# A nanobody against a bacterial tetratricopeptide repeat-containing protein

A phenylalanine on one helix of the target, a bacterial tetratricopeptide repeat-containing protein, marked the binding site. The binder, a nanobody of 119 residues, met this aromatic ring with both its framework and its CDR3 loop. Every structure and every effect on binding described here came from computation rather than experiment.

Target sequence: MEKRLAMLENLTSSGKADAFAWYALALEYKSKGRIDDALQTFSTLRDKDPGYIPMYLMAGSMLVEAGREDEARTWLHDGIERASAAGNAHARDEMTALLESIA

Starting binder: QVQLVETGGGLVQPGGSLRLSCAASGFNFSKAYMGWARQVPGKGLEWVSRISYDGSAEYQDSVKGRFTISRDNAKSTVYLQMNSLKPEDTAVYYCAKFSPFAPDGLFLWGQGTQVTVSS

Backbone model:
Amino acid sequence: MEKRLAMLENLTSSGKADAFAWYALALEYKSKGRIDDALQTFSTLRDKDPGYIPMYLMAGSMLVEAGREDEARTWLHDGIERASAAGNAHARDEMTALLESIA
Amino acid sequence: QVQLVETGGGLVQPGGSLRLSCAASGFNFSKAYMGWARQVPGKGLEWVSRISYDGSAEYQDSVKGRFTISRDNAKSTVYLQMNSLKPEDTAVYYCAKFSPFAPDGLFLWGQGTQVTVSS
């Protein structure tokens, strides 16, 4: 896994990575328990491609697991609005269910 | 704990074939979208193929007609048959679990297996 993290860091620092590569980097940080690095990477992806719907669910889910529910609500709410605007009912419903699971 | 272990990579000549396998554990494989992504040297990471739990398959345009994804739920294994290989198929191939509701939504992926297509 260390080789994959280094590859993703190199790829994203090249200035030529697409949304999928940035998303993969964020997931790699998350899998290693590096929550703030993952969140920063998701935030960078959001700046580059705010319409990349999968990141909202995964960032929200990560923050819920970390007990950071206020931050999770923000990500999930934004993701729901993006999924609704794109006509992606499945993504909207999944994020809505997660948002409702945190009181 | 979730594991995805890829095998079957190697060196092959252009026009040749390889079959990749991915053994999965630690989740309900029979209800998962499974698939493959690849990292091409000097280029980006891209998805290659996905297969739903009912066997419906999707392929990136560049591999359509040459690659075939399949699964064996009894063995918790997903396969990628790669035919008519080209030098541009050279990459590290990763087995991955995908979201069924956002097909470009990668959940997790394995360590990868190297495929090299060269004369």

Residues are numbered sequentially along each chain, not by an antibody scheme. The phenylalanine, target F20, lay against binder A37, L45 and L106. Elsewhere in CDR3, F101 met target H90 and E94, D104 made a backbone hydrogen bond with target Y52, and F107 touched target M58. Framework W109 rested on target R4, L8 and A24. Each mutant was made from, and compared with, the best design so far, called the reference.

## 1. L106→I

With L106→I made, the binder was predicted to grip the target about as tightly as the reference. Leucine at this CDR3 position had touched target F20, Y23 and L27. Isoleucine, equally hydrophobic but branched nearer the backbone, gave up the packing against Y23 while keeping the other contacts and a backbone hydrogen bond to Y23. The edit was not retained.

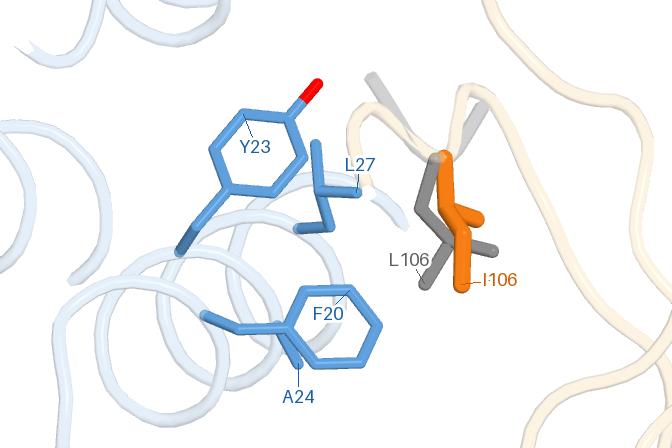
L106→I is shown with the old side chain in gray, the new one in orange, and target F20, Y23, A24 and L27 in blue. In every panel, a dashed line is a polar contact in that particular model; the text goes by what most predictions agree on, which may be fewer bonds.

## 2. F101→T/F107→Y

For F101→T/F107→Y, the modelled interface bound much as before. Threonine kept target H90, exchanged E94 for A91 and made a backbone hydrogen bond to N88. Binder Y107 added target L57 to M58 and hydrogen-bonded to E94, while framework A37 left target F20. Gains and losses may have cancelled, and the reference stood.

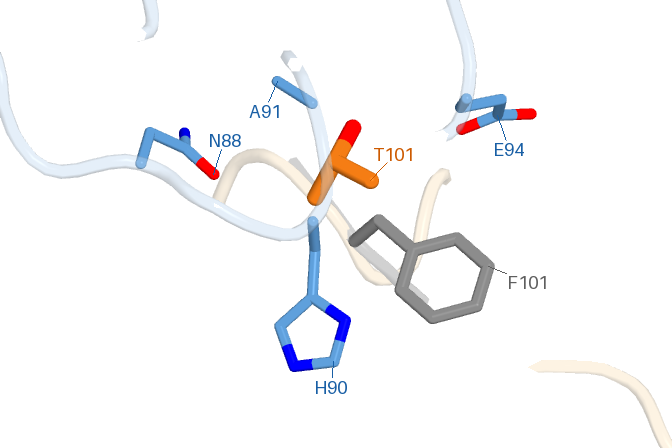
F101→T is shown beside target N88, H90, A91 and E94.

## 3. F101→W

The edit was F101→W, and predicted affinity improved. Phenylalanine had reached only target H90 and E94, whereas tryptophan spread across I53, P54, L57, H90 and A91 and hydrogen-bonded to E94. An indole offers a broad nonpolar face and an NH donor, which plausibly suited a hydrophobic patch bordered by a carboxylate. This mutant became the reference.

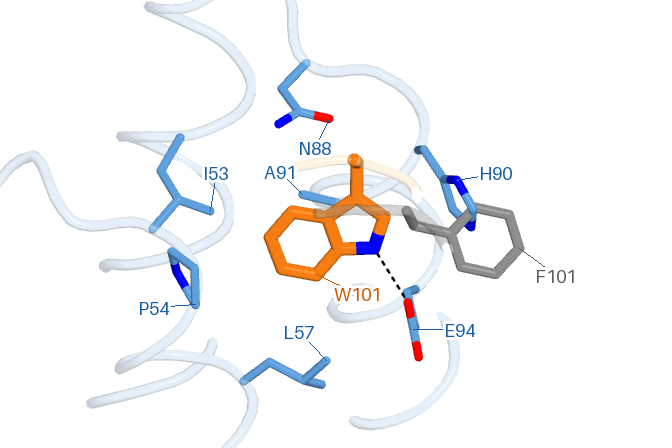
F101→W is shown among target I53, P54, L57, H90, A91 and E94.

## 4. A32→S

After A32→S, binding was expected to stay level with the reference. Neither residue at this CDR1 position made lasting contact with the target, so the added hydroxyl apparently had no partner there. Alanine was kept.

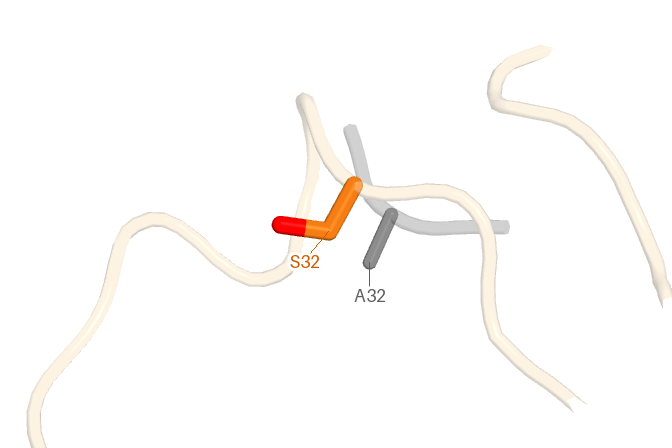
A32→S is shown with no target residue near enough to draw.

## 5. L106→G

Carrying L106→G, the binder was predicted to bind far worse than the reference. It could not be placed reliably on the target, leaving its new contacts unknown. Glycine removed the side chain that had covered target F20, Y23 and L27, and may also have loosened the loop. The edit was dropped.

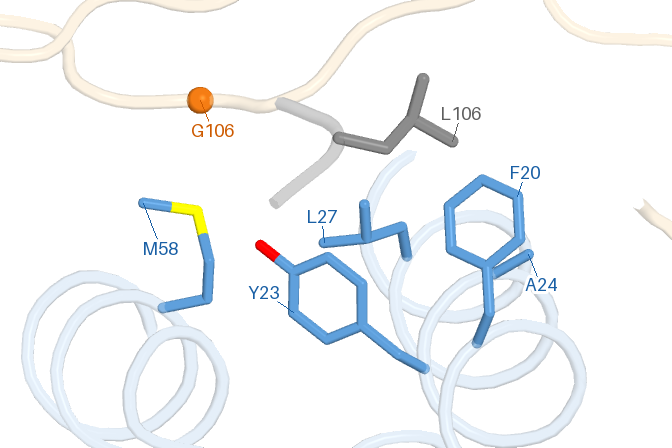
L106→G is laid onto the earlier pose, beside target F20, Y23, A24, L27 and M58.

## 6. L106→I

Once L106→I was made in the design containing W101, the binder was predicted to grip more tightly than the reference. As in mutant 1, isoleucine kept target F20, L27 and the backbone hydrogen bond to Y23, but stopped packing against Y23. These contacts did not explain the gain. Since the two backgrounds differed only at binder position 101, tryptophan may have changed which shape fitted best at 106. The edit was carried forward.

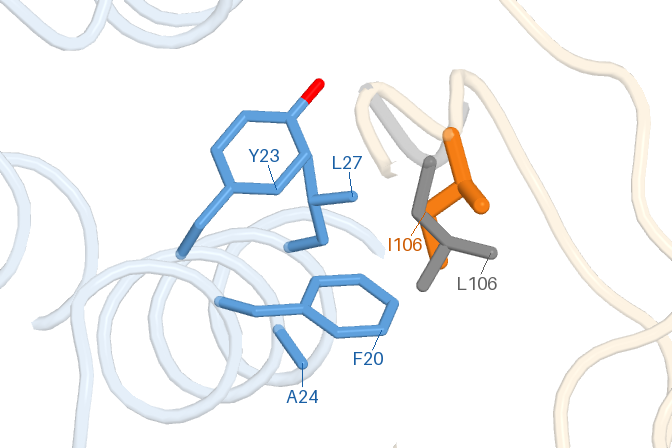
L106→I is shown against target F20, Y23, A24 and L27.

## 7. W101→Y/D104→N

For W101→Y/D104→N, the modelled interface bound worse. Tyrosine still touched target H90 and A91 and hydrogen-bonded to E94, but no longer reached I53 or P54. Asparagine reproduced the aspartate's contacts with target F20 and Y52, and binder F107 lost target L57. Either the smaller ring or the missing charge could have been responsible, and neither edit was kept.

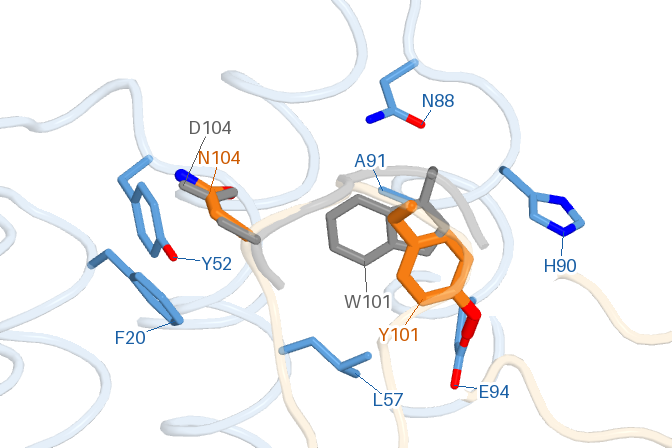
W101→Y/D104→N is shown with target F20, Y52, H90, A91 and E94.

## 8. D104→E

Next came D104→E, and predicted affinity worsened. Glutamate preserved the charge, the contact with target F20 and the backbone hydrogen bond to Y52, but no longer packed against Y52. The extra methylene probably spoiled a close fit, suggesting that charge alone was not enough. Aspartate stayed.

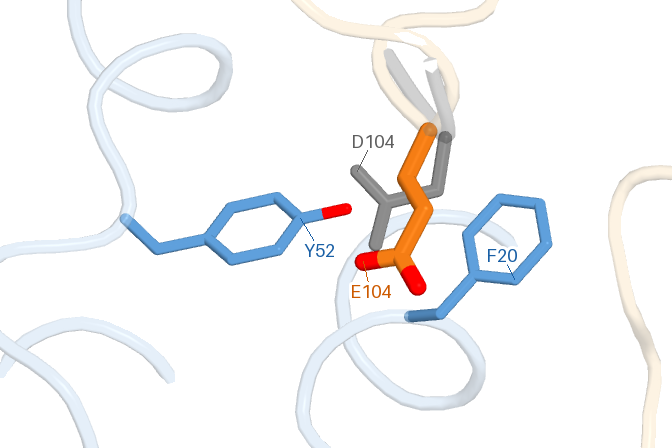
D104→E is shown beside target F20 and Y52.

## 9. D104→W

With D104→W, binding was expected to decrease relative to the reference. Tryptophan lost the aspartate's hold on target F20 and Y52 and only grazed P54. Binder W101 traded target I53 for L57, while binder I106 and F107 lost target L27 and L57, respectively. The bulky ring seemed to have displaced the loop, and the edit was discarded.

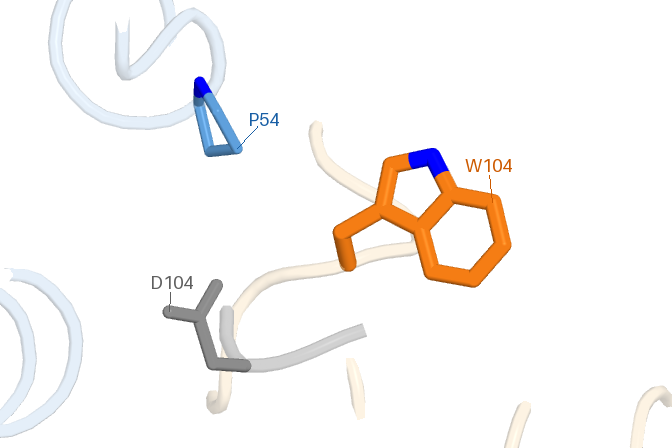
D104→W is shown near target P54, with the old binder laid onto the new pose.

## 10. F98→V/F107→Y

Carrying F98→V/F107→Y, the binder was predicted to bind better than the reference. CDR3 position 98 had no persistent target contact before or after. Binder Y107 kept the phenylalanine's packing against target L57 and M58, and its hydroxyl added a hydrogen bond to E94. Binder D104 now bonded to target Y52 through a side-chain rather than a backbone hydrogen bond, and framework W109 lost target L8.

The new bond to the target's glutamate was an attractive explanation, but valine might also have reshaped the loop, and neither edit was tested alone. Both passed into the new reference.

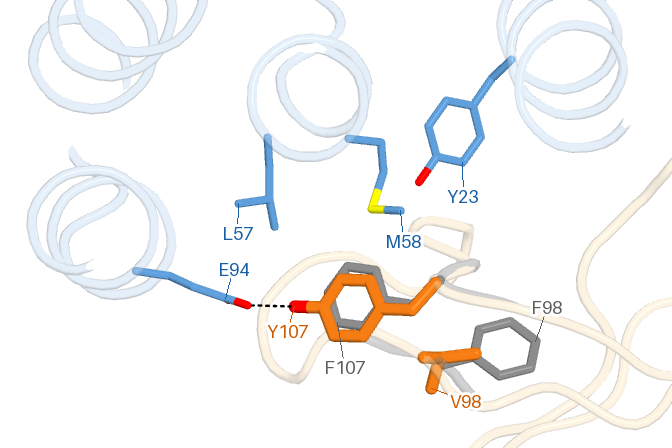
F98→V/F107→Y is shown with target Y23, L57, M58 and E94.

## 11. G105→K/Y107→G

Once G105→K/Y107→G was made, the predicted grip was far looser than that of the reference. No dependable model of the complex emerged. A long, charged lysine replaced a CDR3 glycine that had just brushed target Y23 and P54, while the ring serving target L57, M58 and E94 disappeared. Crowding, lost packing or both may have mattered, and the reference was unchanged.

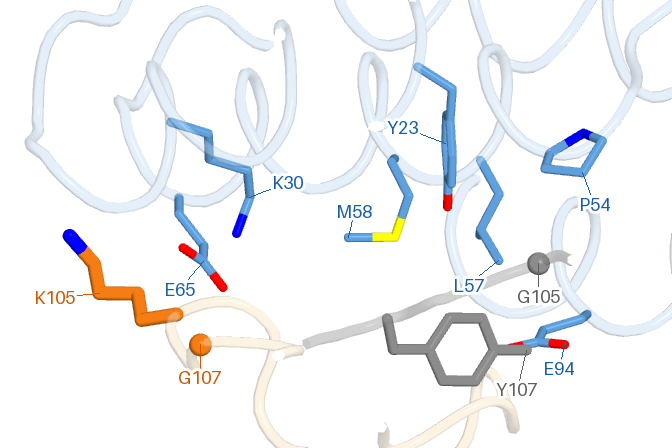
G105→K/Y107→G is laid onto the earlier pose, near target Y23, P54, L57, M58 and E94.

## 12. D104→F

For D104→F, the computed interface bound worse. Phenylalanine retained target F20 and Y52 and even added P54, but the side-chain hydrogen bond to Y52 gave way to a backbone one. More nonpolar contact apparently could not replace the fit of a short polar residue, and the edit was left behind.

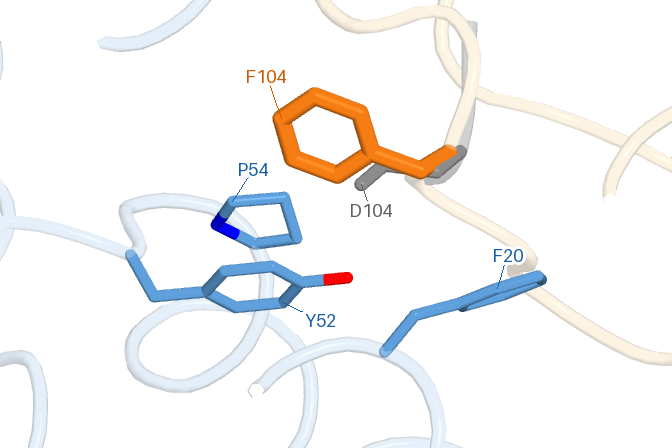
D104→F is shown beside target F20, Y52 and P54.

## 13. I106→Y/Y107→M

The edits were I106→Y/Y107→M, and predicted affinity fell sharply. The binder's position was too uncertain for contacts to be assigned. Tyrosine may have been too large for the space by target F20 and L27, and methionine lacked the hydroxyl that had bonded to target E94. The two effects could not be separated, and both edits were dropped.

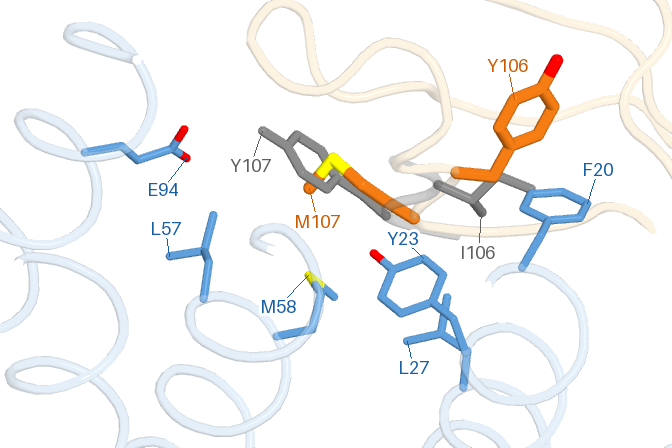
I106→Y/Y107→M is laid onto the earlier pose, among target F20, Y23, L27, L57, M58 and E94.

## 14. W101→Y/I106→L

After W101→Y/I106→L, binding was expected to fall far below the reference. Tyrosine held target H90 and A91 but lost I53, P54 and the hydrogen bond to E94. Leucine made the same contacts as isoleucine. Binder D104 regained its backbone bond to target Y52, and binder W109 regained target L8. The visible losses lay at binder position 101, although mutant 6 suggested that leucine also carried a cost. The reference stood.

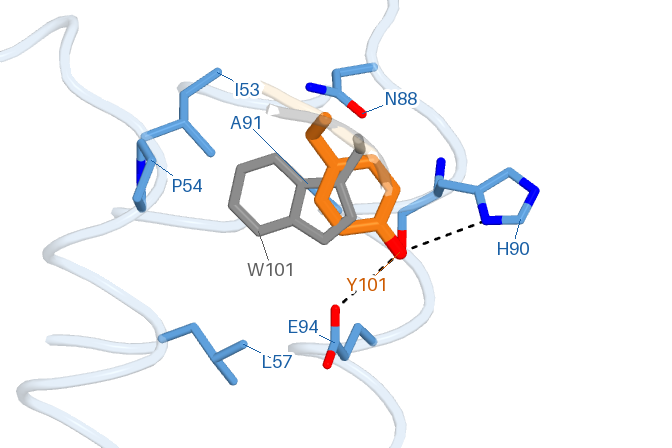
W101→Y is shown among target I53, P54, H90, A91 and E94.

## 15. W101→F/I106→L

Carrying W101→F/I106→L, the binder was predicted to bind far worse. Both positions had returned to their starting residues. Phenylalanine touched target L57, H90, A91 and E94, but missed I53 and P54 and had no donor for E94. Leucine kept target F20 and the backbone bond to Y23 but lost L27, while binder D104 regained its backbone bond to target Y52. The result supported binder W101 and I106 as a pair, and both remained.

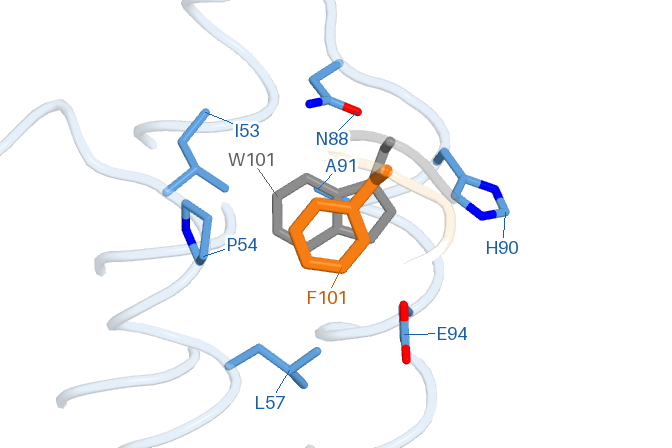
W101→F is shown among target I53, P54, L57, H90, A91 and E94.

## 16. G105→L

With G105→L made, the binder was predicted to grip more loosely than the reference. Where glycine had only skimmed target Y23 and P54, leucine pressed against both and against M58, but binder Y107 lost target L57. The added side chain may have disturbed the nearby tyrosine or strained a turn suited to glycine. It was not retained.

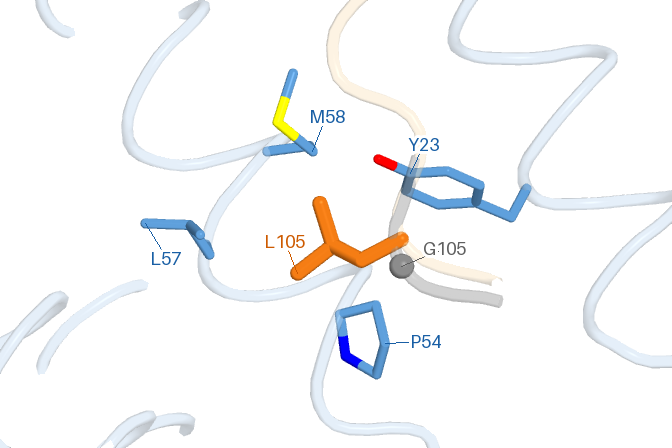
G105→L is shown beside target Y23, P54, L57 and M58.

## 17. D104→M

For D104→M, the modelled interface bound worse. Methionine kept target F20 but lost the packing and side-chain hydrogen bond with Y52, leaving a backbone bond instead. A new contact between binder P100 and target H90 did not compensate. A longer side chain again seemed to fit poorly, and aspartate remained.

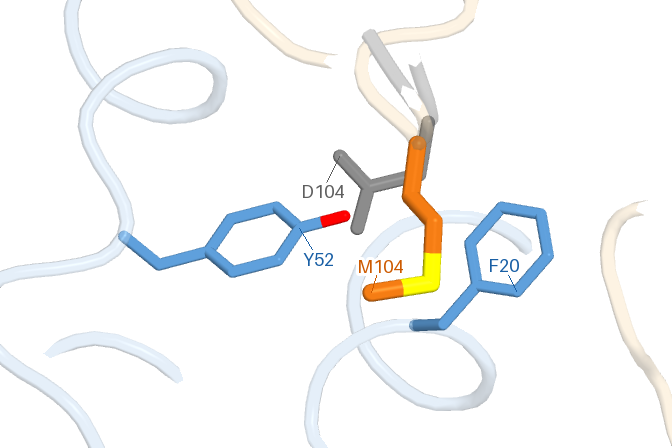
D104→M is shown with target F20 and Y52.

## 18. P103→V

Next came P103→V, and predicted affinity was maintained. Neither residue engaged the target consistently, and this part of CDR3 apparently did not depend on proline's rigidity. The reference kept its proline.

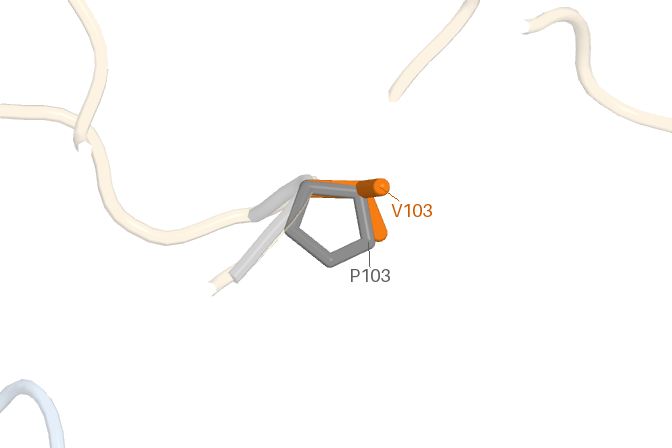
P103→V is shown with no target residue close enough to appear.

## 19. D104→W

With D104→W, now in the design containing V98 and Y107, binding was expected to decrease greatly. Unlike in mutant 9, tryptophan stayed against target F20 and Y52, though a backbone hydrogen bond to Y52 replaced the side-chain one. Bulk and lost polarity probably contributed, but the contacts did not explain the size of the fall. The edit was discarded.

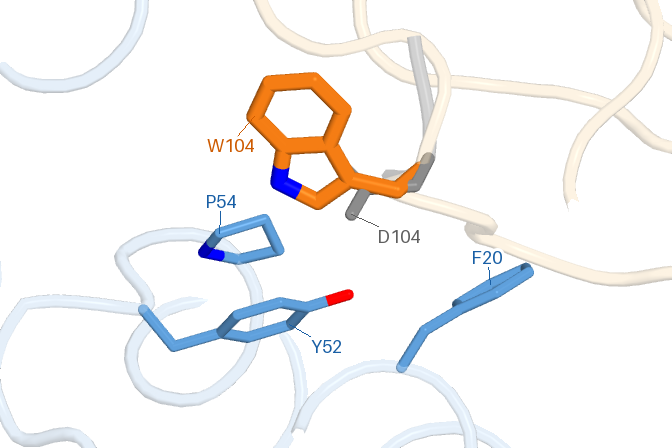
D104→W is shown beside target F20, Y52 and P54.

## The resulting design

The best design was mutant 10, which carried F98→V/F101→W/L106→I/F107→Y relative to the start. It was predicted to bind far better than the starting binder, and its interface was modelled with moderate confidence.

Final binder: QVQLVETGGGLVQPGGSLRLSCAASGFNFSKAYMGWARQVPGKGLEWVSRISYDGSAEYQDSVKGRFTISRDNAKSTVYLQMNSLKPEDTAVYYCAKVSPWAPDGIYLWGQGTQVTVSS

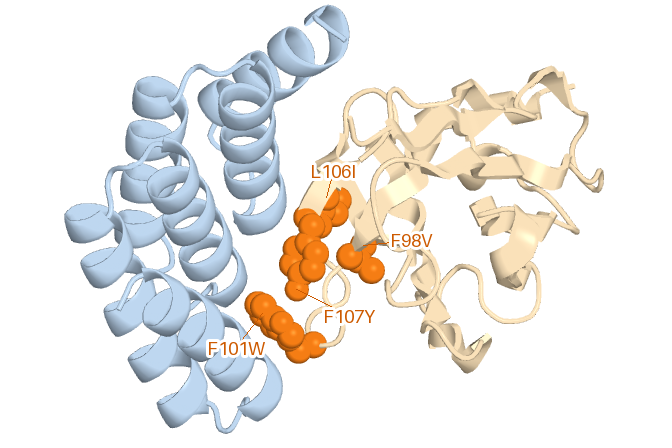
The whole final complex is shown with the target in pale blue, the binder in pale orange and the side chains that differ from the start as orange spheres.

## What the target asked of a binder

CDR3 positions 101, 104, 106 and 107 carried the modelled interface, supported by framework contacts with target M1, R4, M7, F20 and A24. At binder position 101, the predictions favored tryptophan, broad enough to span target I53, P54, H90 and A91 while donating a hydrogen bond to E94. With it in place, they favored isoleucine at 106, a branched hydrophobic residue against target F20 and L27. At 107 they favored tyrosine, joining target L57 and M58 to E94, although its benefit appeared only together with binder V98.

The predictions also favored keeping the short, polar D104 of the binder beside target F20 and Y52, and glycine at 105. The changes to avoid were larger residues at those two positions, even when they added contacts, smaller rings at 101, and loss of the side chain at 106. Removing the ring at 107 also accompanied large predicted losses, though only in paired edits.